# Substitutions in a nanobody against UPF0434 protein SU32_16140

The target is UPF0434 protein SU32_16140, from Alphaproteobacteria.

Target sequence: MDEGEKAENVLLAGKMLQLLVCPLTKQSLKYDKERQELISLSARLAYPVRGGIPILLPSEARHLEEGDMAKKI

Starting nanobody sequence: EVQLVESGGGLVQPGGSLRLSCAASGFTFSNNAMAWYRQAPGKGRELVAGISPVGSTYYADSVKGRFTISRDNAKNTLYLQMNSLRPEDTAVYYCAAFIVDLRTGRAYRHWGQGTLVTVSS

In silico complex, binder last:
């Protein structure tokens, strides 16, 4: 992982939010700064952001509840 | 192995146009967001334009209306059409791919080697 060709972790930043998509649906994500989550409404998942780094792995995501879906667009 | 190879840079007069290309290999091009960055002498790299797998685009304010990012998924190629070029657009332009590591879920940014664009009389 740390050897060979250099890939850099992508830190969550305002401009980068426009490039992030849900790995399952390829639709845009919504950033919930309070919860440190990236919300995929189409997949009904909230991906964690840890230390400023998005974790775009469905197995790590919180499943959205009805309240999550009905609130804030 | 991820490979990104930029081409199309060169010397151009102010007001001119250039089209940059980035040939990509070693990953599923159509699944990943792509971007162009640039680095002027003595400065850090800055995001110029980005395009998502579904075609959503982003442009830095300094290039809006002059630059157009596009992708051809059948050819695994990213493009940047640069019109109305200005001396301040002089920089090395880098293709970037944002690839998610399926083991960790973390996104990594892979760089190409860069292509030089010089805008000068």
């Amino acid at each position: 992982m740390d050897e060979g060709e250099k890939a850099e972790n992508v830190l969550l930043a305002g401009k980068m939010l426009q490039l992030l998509v849900c790995p399952l649906t390829k639709q845009s994500l919504k950033y919930d700064k309070e919860r440190q989550e990236l919300i995929s409404l189409s997949a009904r998942l909230a991906y964690p952001v840890r230390g400023g780094i998005p974790i775009l792995l469905p197995s790590e995501a919180r499943h959205l509840e009805e309240g999550d879906m009905a609130k804030k667009i | 192995e991820v490979q990104l190879v930029e081409s199309g840079g060169g010397l151009v007069q102010p007001g001119g146009s250039l089209r940059l290309s980035c040939a990509a290999s070693g990953f599923t091009f159509s699944n990943n967001a792509m971007a162009w960055y640039r680095q002027a002498p003595g400065k850090g790299r800055e995001l110029v334009a980005g395009i998502s797998p579904v075609g959503s685009t982003y442009y830095a304010d300094s290039v809006k209306g002059r630059f157009t990012i596009s992708r051809d998924n059948a050819k695994n190629t990213l493009y940047l059409q640069m019109n109305s070029l200005r001396p301040e657009d002089t920089a090395v332009y880098y293709c970037a791919a944002f690839i998610v590591d399926l083991r960790t879920g973390r996104a990594y940014r892979h760089w190409g080697q860069g292509t030089l664009v010089t805008v000068s009389s």

Binding has not been measured, and every structure and outcome described here is a computational prediction.

## 1. Y58S/A107L

Residues are numbered sequentially along each chain. The nanobody's Y58, in CDR2, rests against target K15, while A107, in CDR3, contacts target V10 and shares a backbone hydrogen bond with it.

Predicted affinity rises with Y58S/A107L, and this mutant becomes the parent sequence. L107 keeps V10 and reaches target P54, which becomes its backbone partner. S58 makes little contact, but nearby Y59 and D61 gain a hydrogen bond and a salt bridge to target K15, although the nanobody's K64 brings a like charge close. Either leucine's larger nonpolar surface or the new polar contacts could explain the gain.

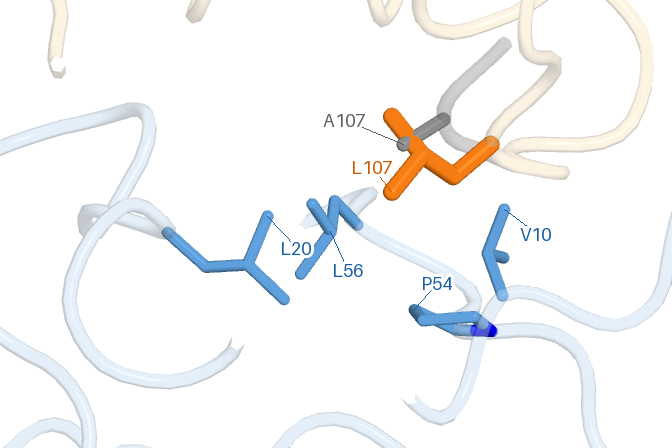
A107L is shown with the old side chain gray, the new one orange, and target V10, L20, P54 and L56 blue. Only one of the repeated predictions is pictured each time, with dashes for its possible hydrogen bonds; some don't hold up in repeat predictions, and the text doesn't count them.

## 2. G50S/F98W/Y108F/H110Q

In the parent sequence, G50 grazes target L19, F98 lies against V10 and M16, and Y108 meets A7. H110 has no stable partner.

Together these substitutions lower predicted affinity and are discarded. W98 trades target M16 for L19, F108 keeps A7, and the recently gained bonds to K15 disappear. The larger tryptophan may fit less well, though its effect is not isolated.

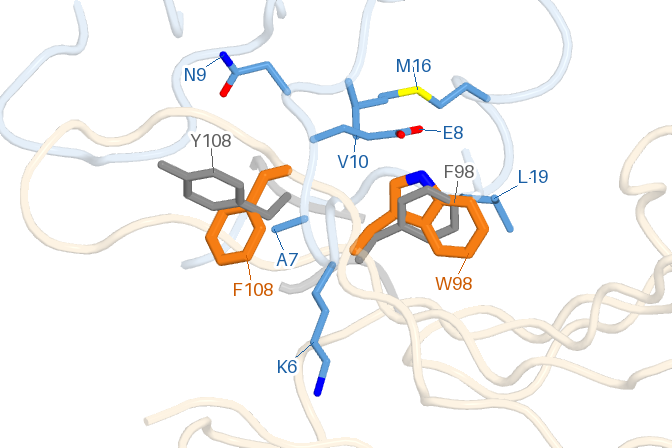
F98W and Y108F appear with target A7, V10, M16 and L19.

## 3. A33M/S58Y

A33, in CDR1, only brushes target L19, and S58 lightly touches target K15, Q18 and L19.

Predicted affinity is essentially unchanged, so the parent sequence stays. M33 reaches the target's nonpolar M16, L19 and L20, and Y58 meets K15 and M16. However, the nanobody shifts, and its Y59 and D61 release K15, so gains and losses may cancel.

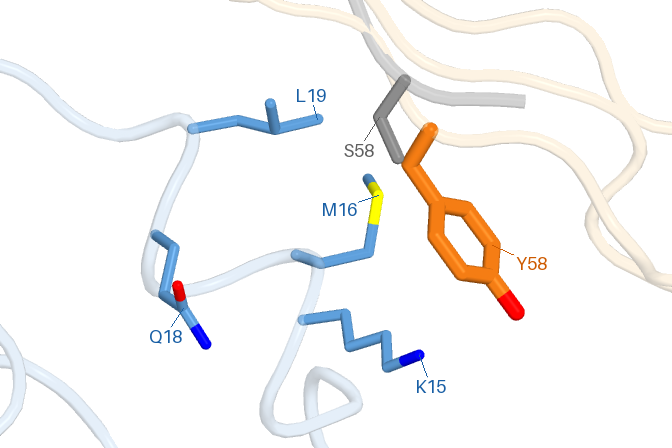
S58Y is drawn beside target K15, M16, Q18 and L19.

## 4. N31D/A33M/S58Y/R103L

This mutant repeats the previous pair and adds N31D and R103L. N31 makes slight contact with target K26, while R103 has no consistent partner.

Now predicted affinity rises, giving a new parent sequence. D31 forms a salt bridge with target K26, M33 again covers M16, L19 and L20, Y58 returns to K15, and L103 skims L57. Comparison with mutant 3 suggests that the added substitutions tip the balance. The charge pair is the more obvious explanation, but R103L may contribute.

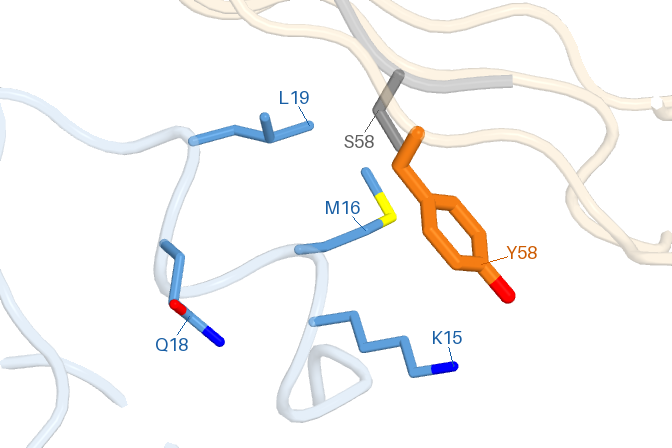
Target K15, M16, Q18 and L19 accompany S58Y.

## 5. G50L/L102H

G50 and L102 make only glancing contact with target L19 and L57, respectively.

Predicted affinity falls, and the pair is dropped. L50 gains contact with target M16 and L19, but M33 loses L20, F98 loses L12 and L107 loses P54. H102 remains marginal. Added bulk at position 50 may hold neighboring side chains away from their partners.

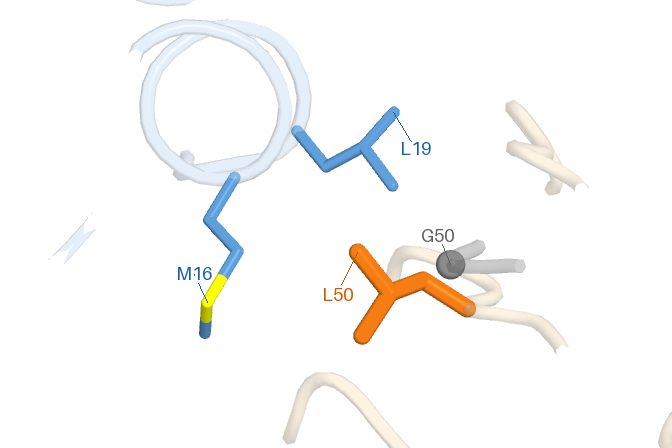
G50L is shown with target M16 and L19.

## 6. M33P/R106K/R109T

The parent's M33 spans target M16, L19 and L20, while R106 leans on I55 and R109 on V10.

The mutant is set aside because predicted affinity falls. P33 retains only target L19, and T109 makes faint contacts, although K106 reaches both I53 and I55. The nanobody moves and loses its salt bridge to K26. Proline, which is short and restricts the backbone, probably cannot replace methionine's reach.

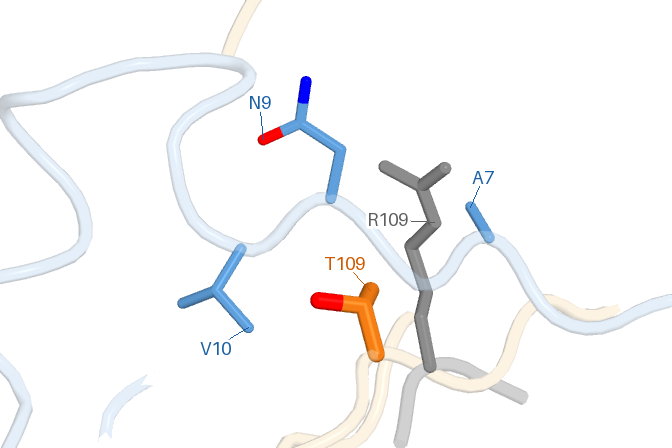
R109T appears alongside target A7, N9 and V10.

## 7. S56I/I99L/R109I

S56, in CDR2, just reaches target L19. In CDR3, I99 has no lasting contact and R109 lies against target V10.

This combination raises predicted affinity and is carried forward. I56 settles against target L19, I109 meets A7, and L99 stays out of contact. R106 also regains target I53, and L107 recovers its backbone hydrogen bond with P54. Better burial of L19 and a better seated CDR3 are both plausible causes.

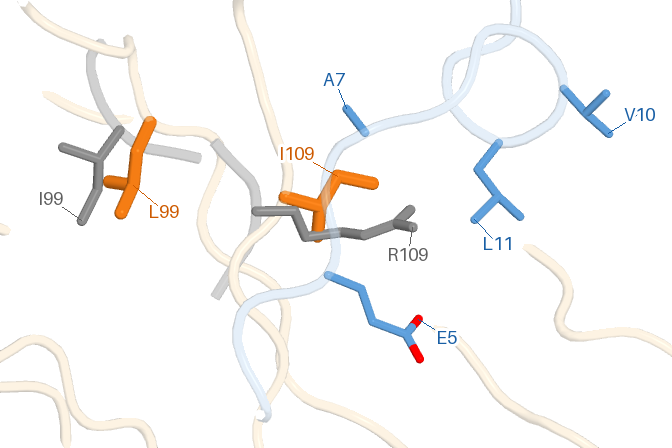
R109I and I99L are drawn with target E5, A7, V10 and L11.

## 8. S52F/I109R

S52 sits against target L19, and I109 against target A7.

Predicted affinity falls sharply, leaving the parent sequence in place. The mutant cannot be positioned reliably on the target, so its contacts are unknown. Because earlier parents accommodate R109, the likelier cause is a phenyl ring crowding the space that serine occupies beside L19.

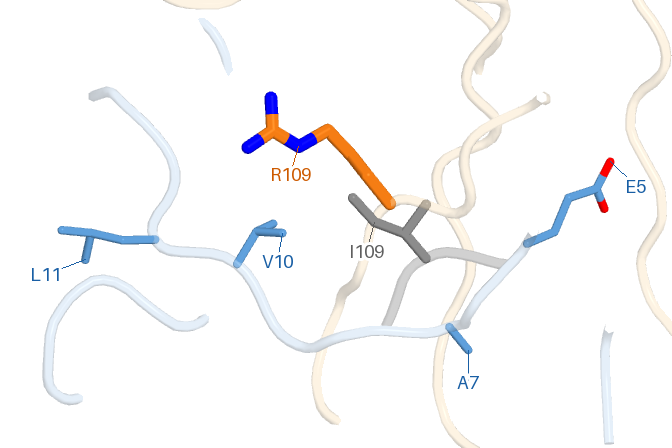
I109R is shown with target E5, A7, V10 and L11.

## 9. Y58F/L107F/I109L

Y58 contacts target K15, and I109 contacts A7. L107 nestles among target L12, L20 and P54, with its backbone bonded to P54.

A steep fall in predicted affinity eliminates this mutant, and no dependable model of the complex emerges. Phenylalanine may be too large or rigid for leucine's niche, although the other substitutions could share responsibility.

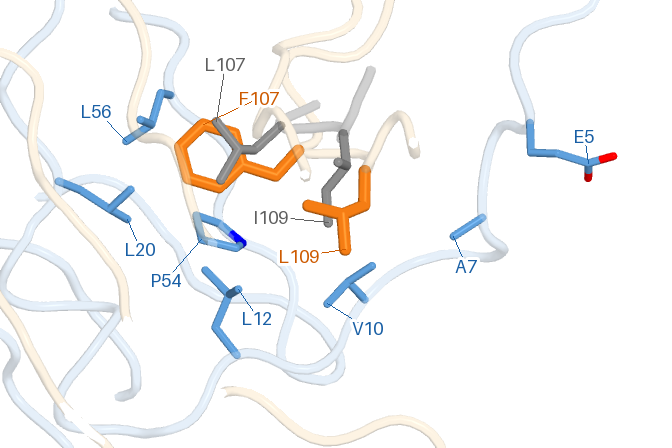
L107F and I109L appear with target A7, L12, L20 and P54.

## 10. R106I/H110N

R106 lies along target I53 and I55, while H110 grazes target E5.

With both replaced, predicted affinity falls, and neither substitution is kept. I106 contacts target K6 instead. I109 gains a backbone hydrogen bond with target E5, but L107 loses its bond with P54. Arginine's long, flexible chain may seat this part of CDR3 better than branched isoleucine does.

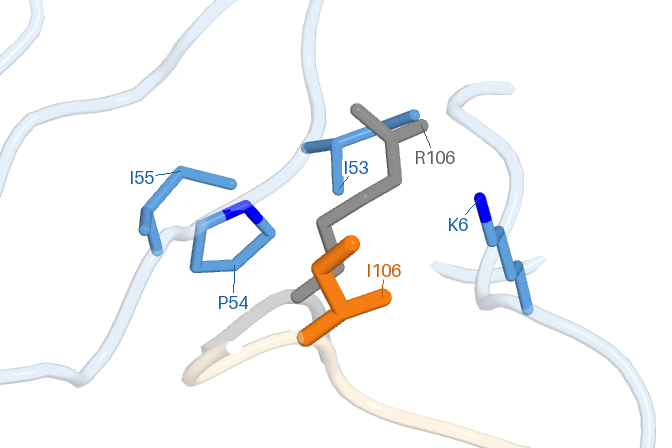
R106I is drawn with target K6, I53, P54 and I55.

## 11. D31E/Y108N

D31 pairs with the positive charge of target K26, and Y108 lightly touches target K6.

Predicted affinity falls, so the parent sequence stands. E31 preserves the salt bridge, while N108 has no stable contact. These small differences do not clearly explain the result. Glutamate's extra flexibility may carry a cost, or tyrosine may support the shape of CDR3.

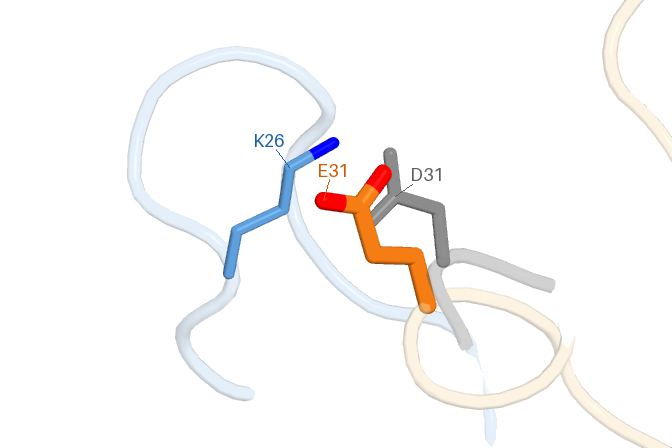
D31E is shown beside target K26.

## 12. M33Y/I109S

These substitutions replace M33, which covers target M16, L19 and L20, and I109, which meets target A7.

The fall in predicted affinity is large, and the mutant is discarded. Its placement is too uncertain to reveal contacts. A rigid tyrosine may fit poorly where methionine can bend, and serine removes nonpolar surface from CDR3.

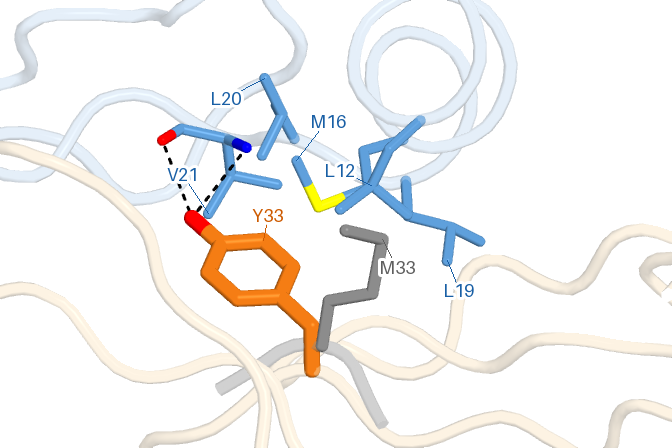
M33Y appears with target L12, M16, L19, L20 and V21.

## 13. V54S/V100I

The nanobody's V54 has no regular target partner, whereas V100 rests on target L56.

Predicted affinity rises, and the mutant becomes the parent sequence. I100 still meets L56 and S54 remains uninvolved, so the contacts give no clear explanation. Isoleucine may cover L56 more fully, or serine may better suit a position outside the interface.

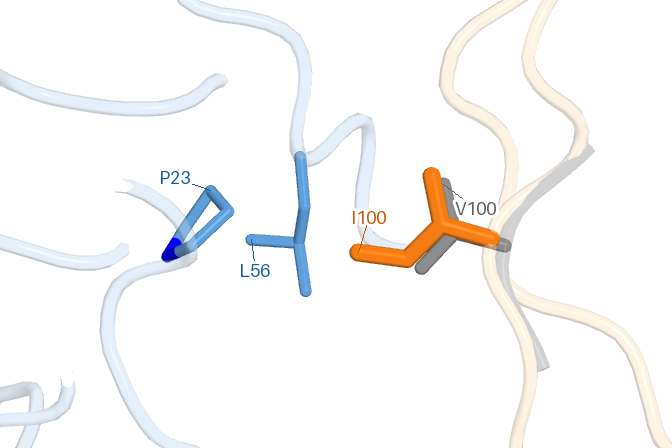
V100I is drawn with target P23 and L56.

## 14. S52Y/Y58R/L102N/L107I

S52 contacts target L19, Y58 contacts K15, and L107 fits among L12, L20 and P54. L102 lacks a steady partner.

Predicted affinity falls far below that of the parent sequence, which is retained. Without a trustworthy arrangement of the complex, explanations are tentative. Position 52 again receives a ring, as in mutant 8, R58 could repel target K15, and I107 branches closer to a backbone that bonds to the target in the parent.

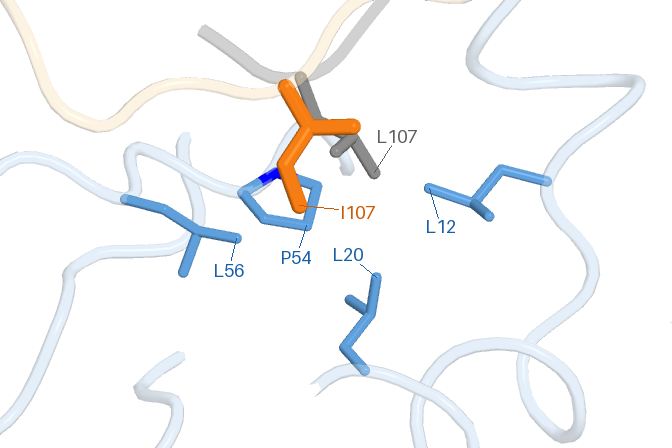
L107I is overlaid on the parent's pose with target L12, L20, P54 and L56.

## 15. M33P/I100L

M33 bridges target M16, L19 and L20, and I100 touches target L56.

This pair is rejected after a large fall in predicted affinity. L100 adds target P23, but P33 keeps only L19. The nanobody shifts, separating D31 from target K26 and framework Y37 from target L11. Mutant 6 also shifts and loses the salt bridge, which implicates the shared proline.

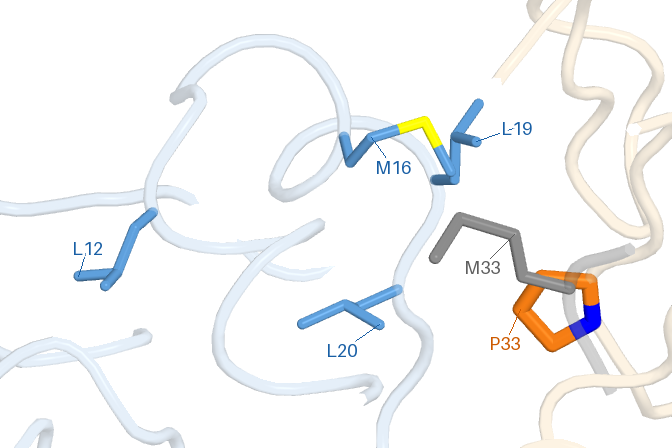
M33P is shown with target L12, M16, L19 and L20.

## 16. P53T/Y108N

The nanobody's P53 lies against target V21, while Y108 now skims target E8.

Predicted affinity falls markedly, and the parent sequence remains. T53 scarcely reaches V21, N108 brushes target N9, and I109 loses a backbone hydrogen bond to E8. Y108N accompanies a smaller fall in mutant 11, suggesting that losing proline adds harm, although the backgrounds differ.

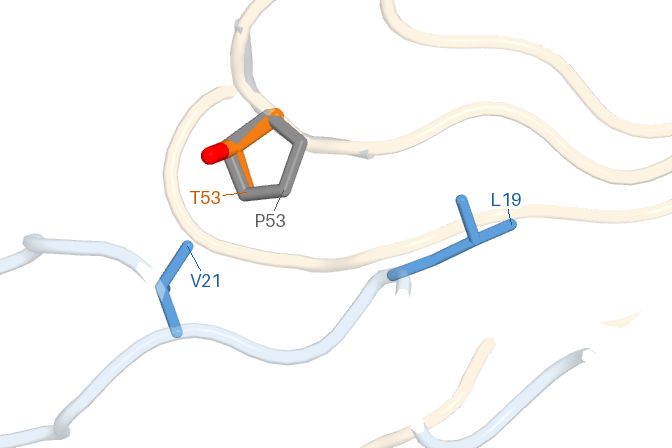
P53T appears beside target L19 and V21.

## 17. I51F/P53M

In CDR2, I51 has a faint contact with target L19, and P53 rests on target V21.

These substitutions greatly reduce predicted affinity and are not kept. F51 loses steady contact, but M53 still meets V21, so contacts alone explain little. Together with mutant 16, this suggests that proline helps hold CDR2 in shape, though F51 could also disturb the loop.

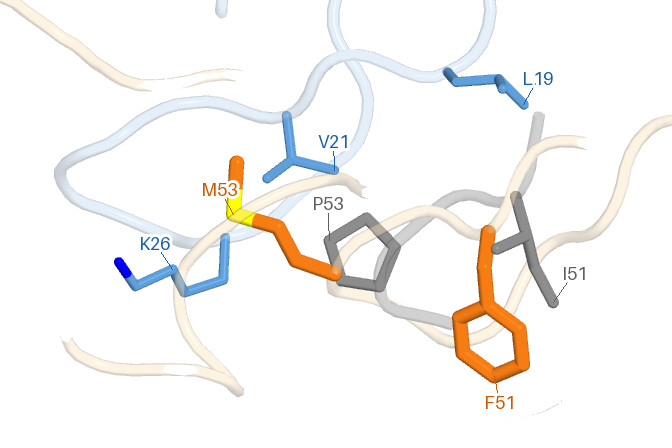
P53M and I51F are drawn with target L19, V21 and K26.

## What the predictions favor

The best design is mutant 13, which differs from the start by N31D/A33M/V54S/S56I/I99L/V100I/R103L/A107L/R109I. Its predicted affinity is far higher than the starting nanobody's, and its interface is modelled with moderate confidence.

Final sequence: EVQLVESGGGLVQPGGSLRLSCAASGFTFSDNMMAWYRQAPGKGRELVAGISPSGITYYADSVKGRFTISRDNAKNTLYLQMNSLRPEDTAVYYCAAFLIDLLTGRLYIHWGQGTLVTVSS

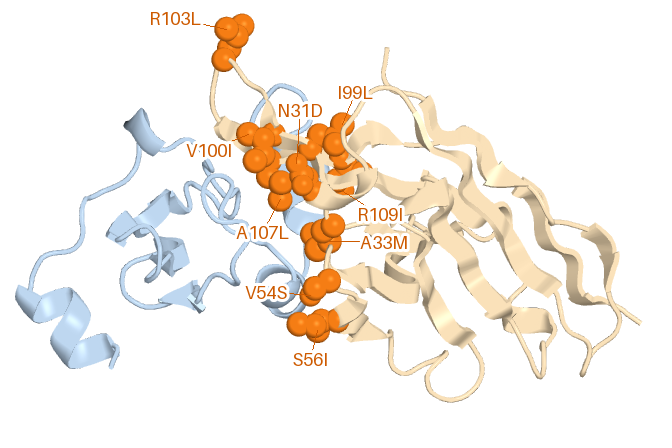
The final complex shows the target in pale blue and the nanobody in pale orange, with side chains that differ from the start as orange spheres.

The predictions favor nonpolar coverage of target M16, L19, L20 and V21. The nanobody supplies a flexible methionine at 33, an isoleucine at 56 and a proline at 53, with small residues at 50 and 52. Alongside this patch, an aspartate at 31 pairs with target K26, and a tyrosine at 58 lies against K15.

In CDR3, they favor an aromatic F98 against target L12 and M16, and medium aliphatic side chains elsewhere: I100 on target L56, L107 among L12, L20 and P54, and I109 against E8 and L11. The long R106 covers target I53 and I55 while pairing with E5. The backbones of G105, L107 and I109 form hydrogen bonds with target L56, P54 and E8, respectively. Framework Y37 and W111 add contact with target L11, and L47 with M16.

Because substitutions are always tested in groups, individual preferences remain inferences. Within that limit, the predictions argue against bulk at nanobody positions 50 and 52, proline or tyrosine at 33, and replacement of P53, R106 or L107, even by a residue of similar chemistry.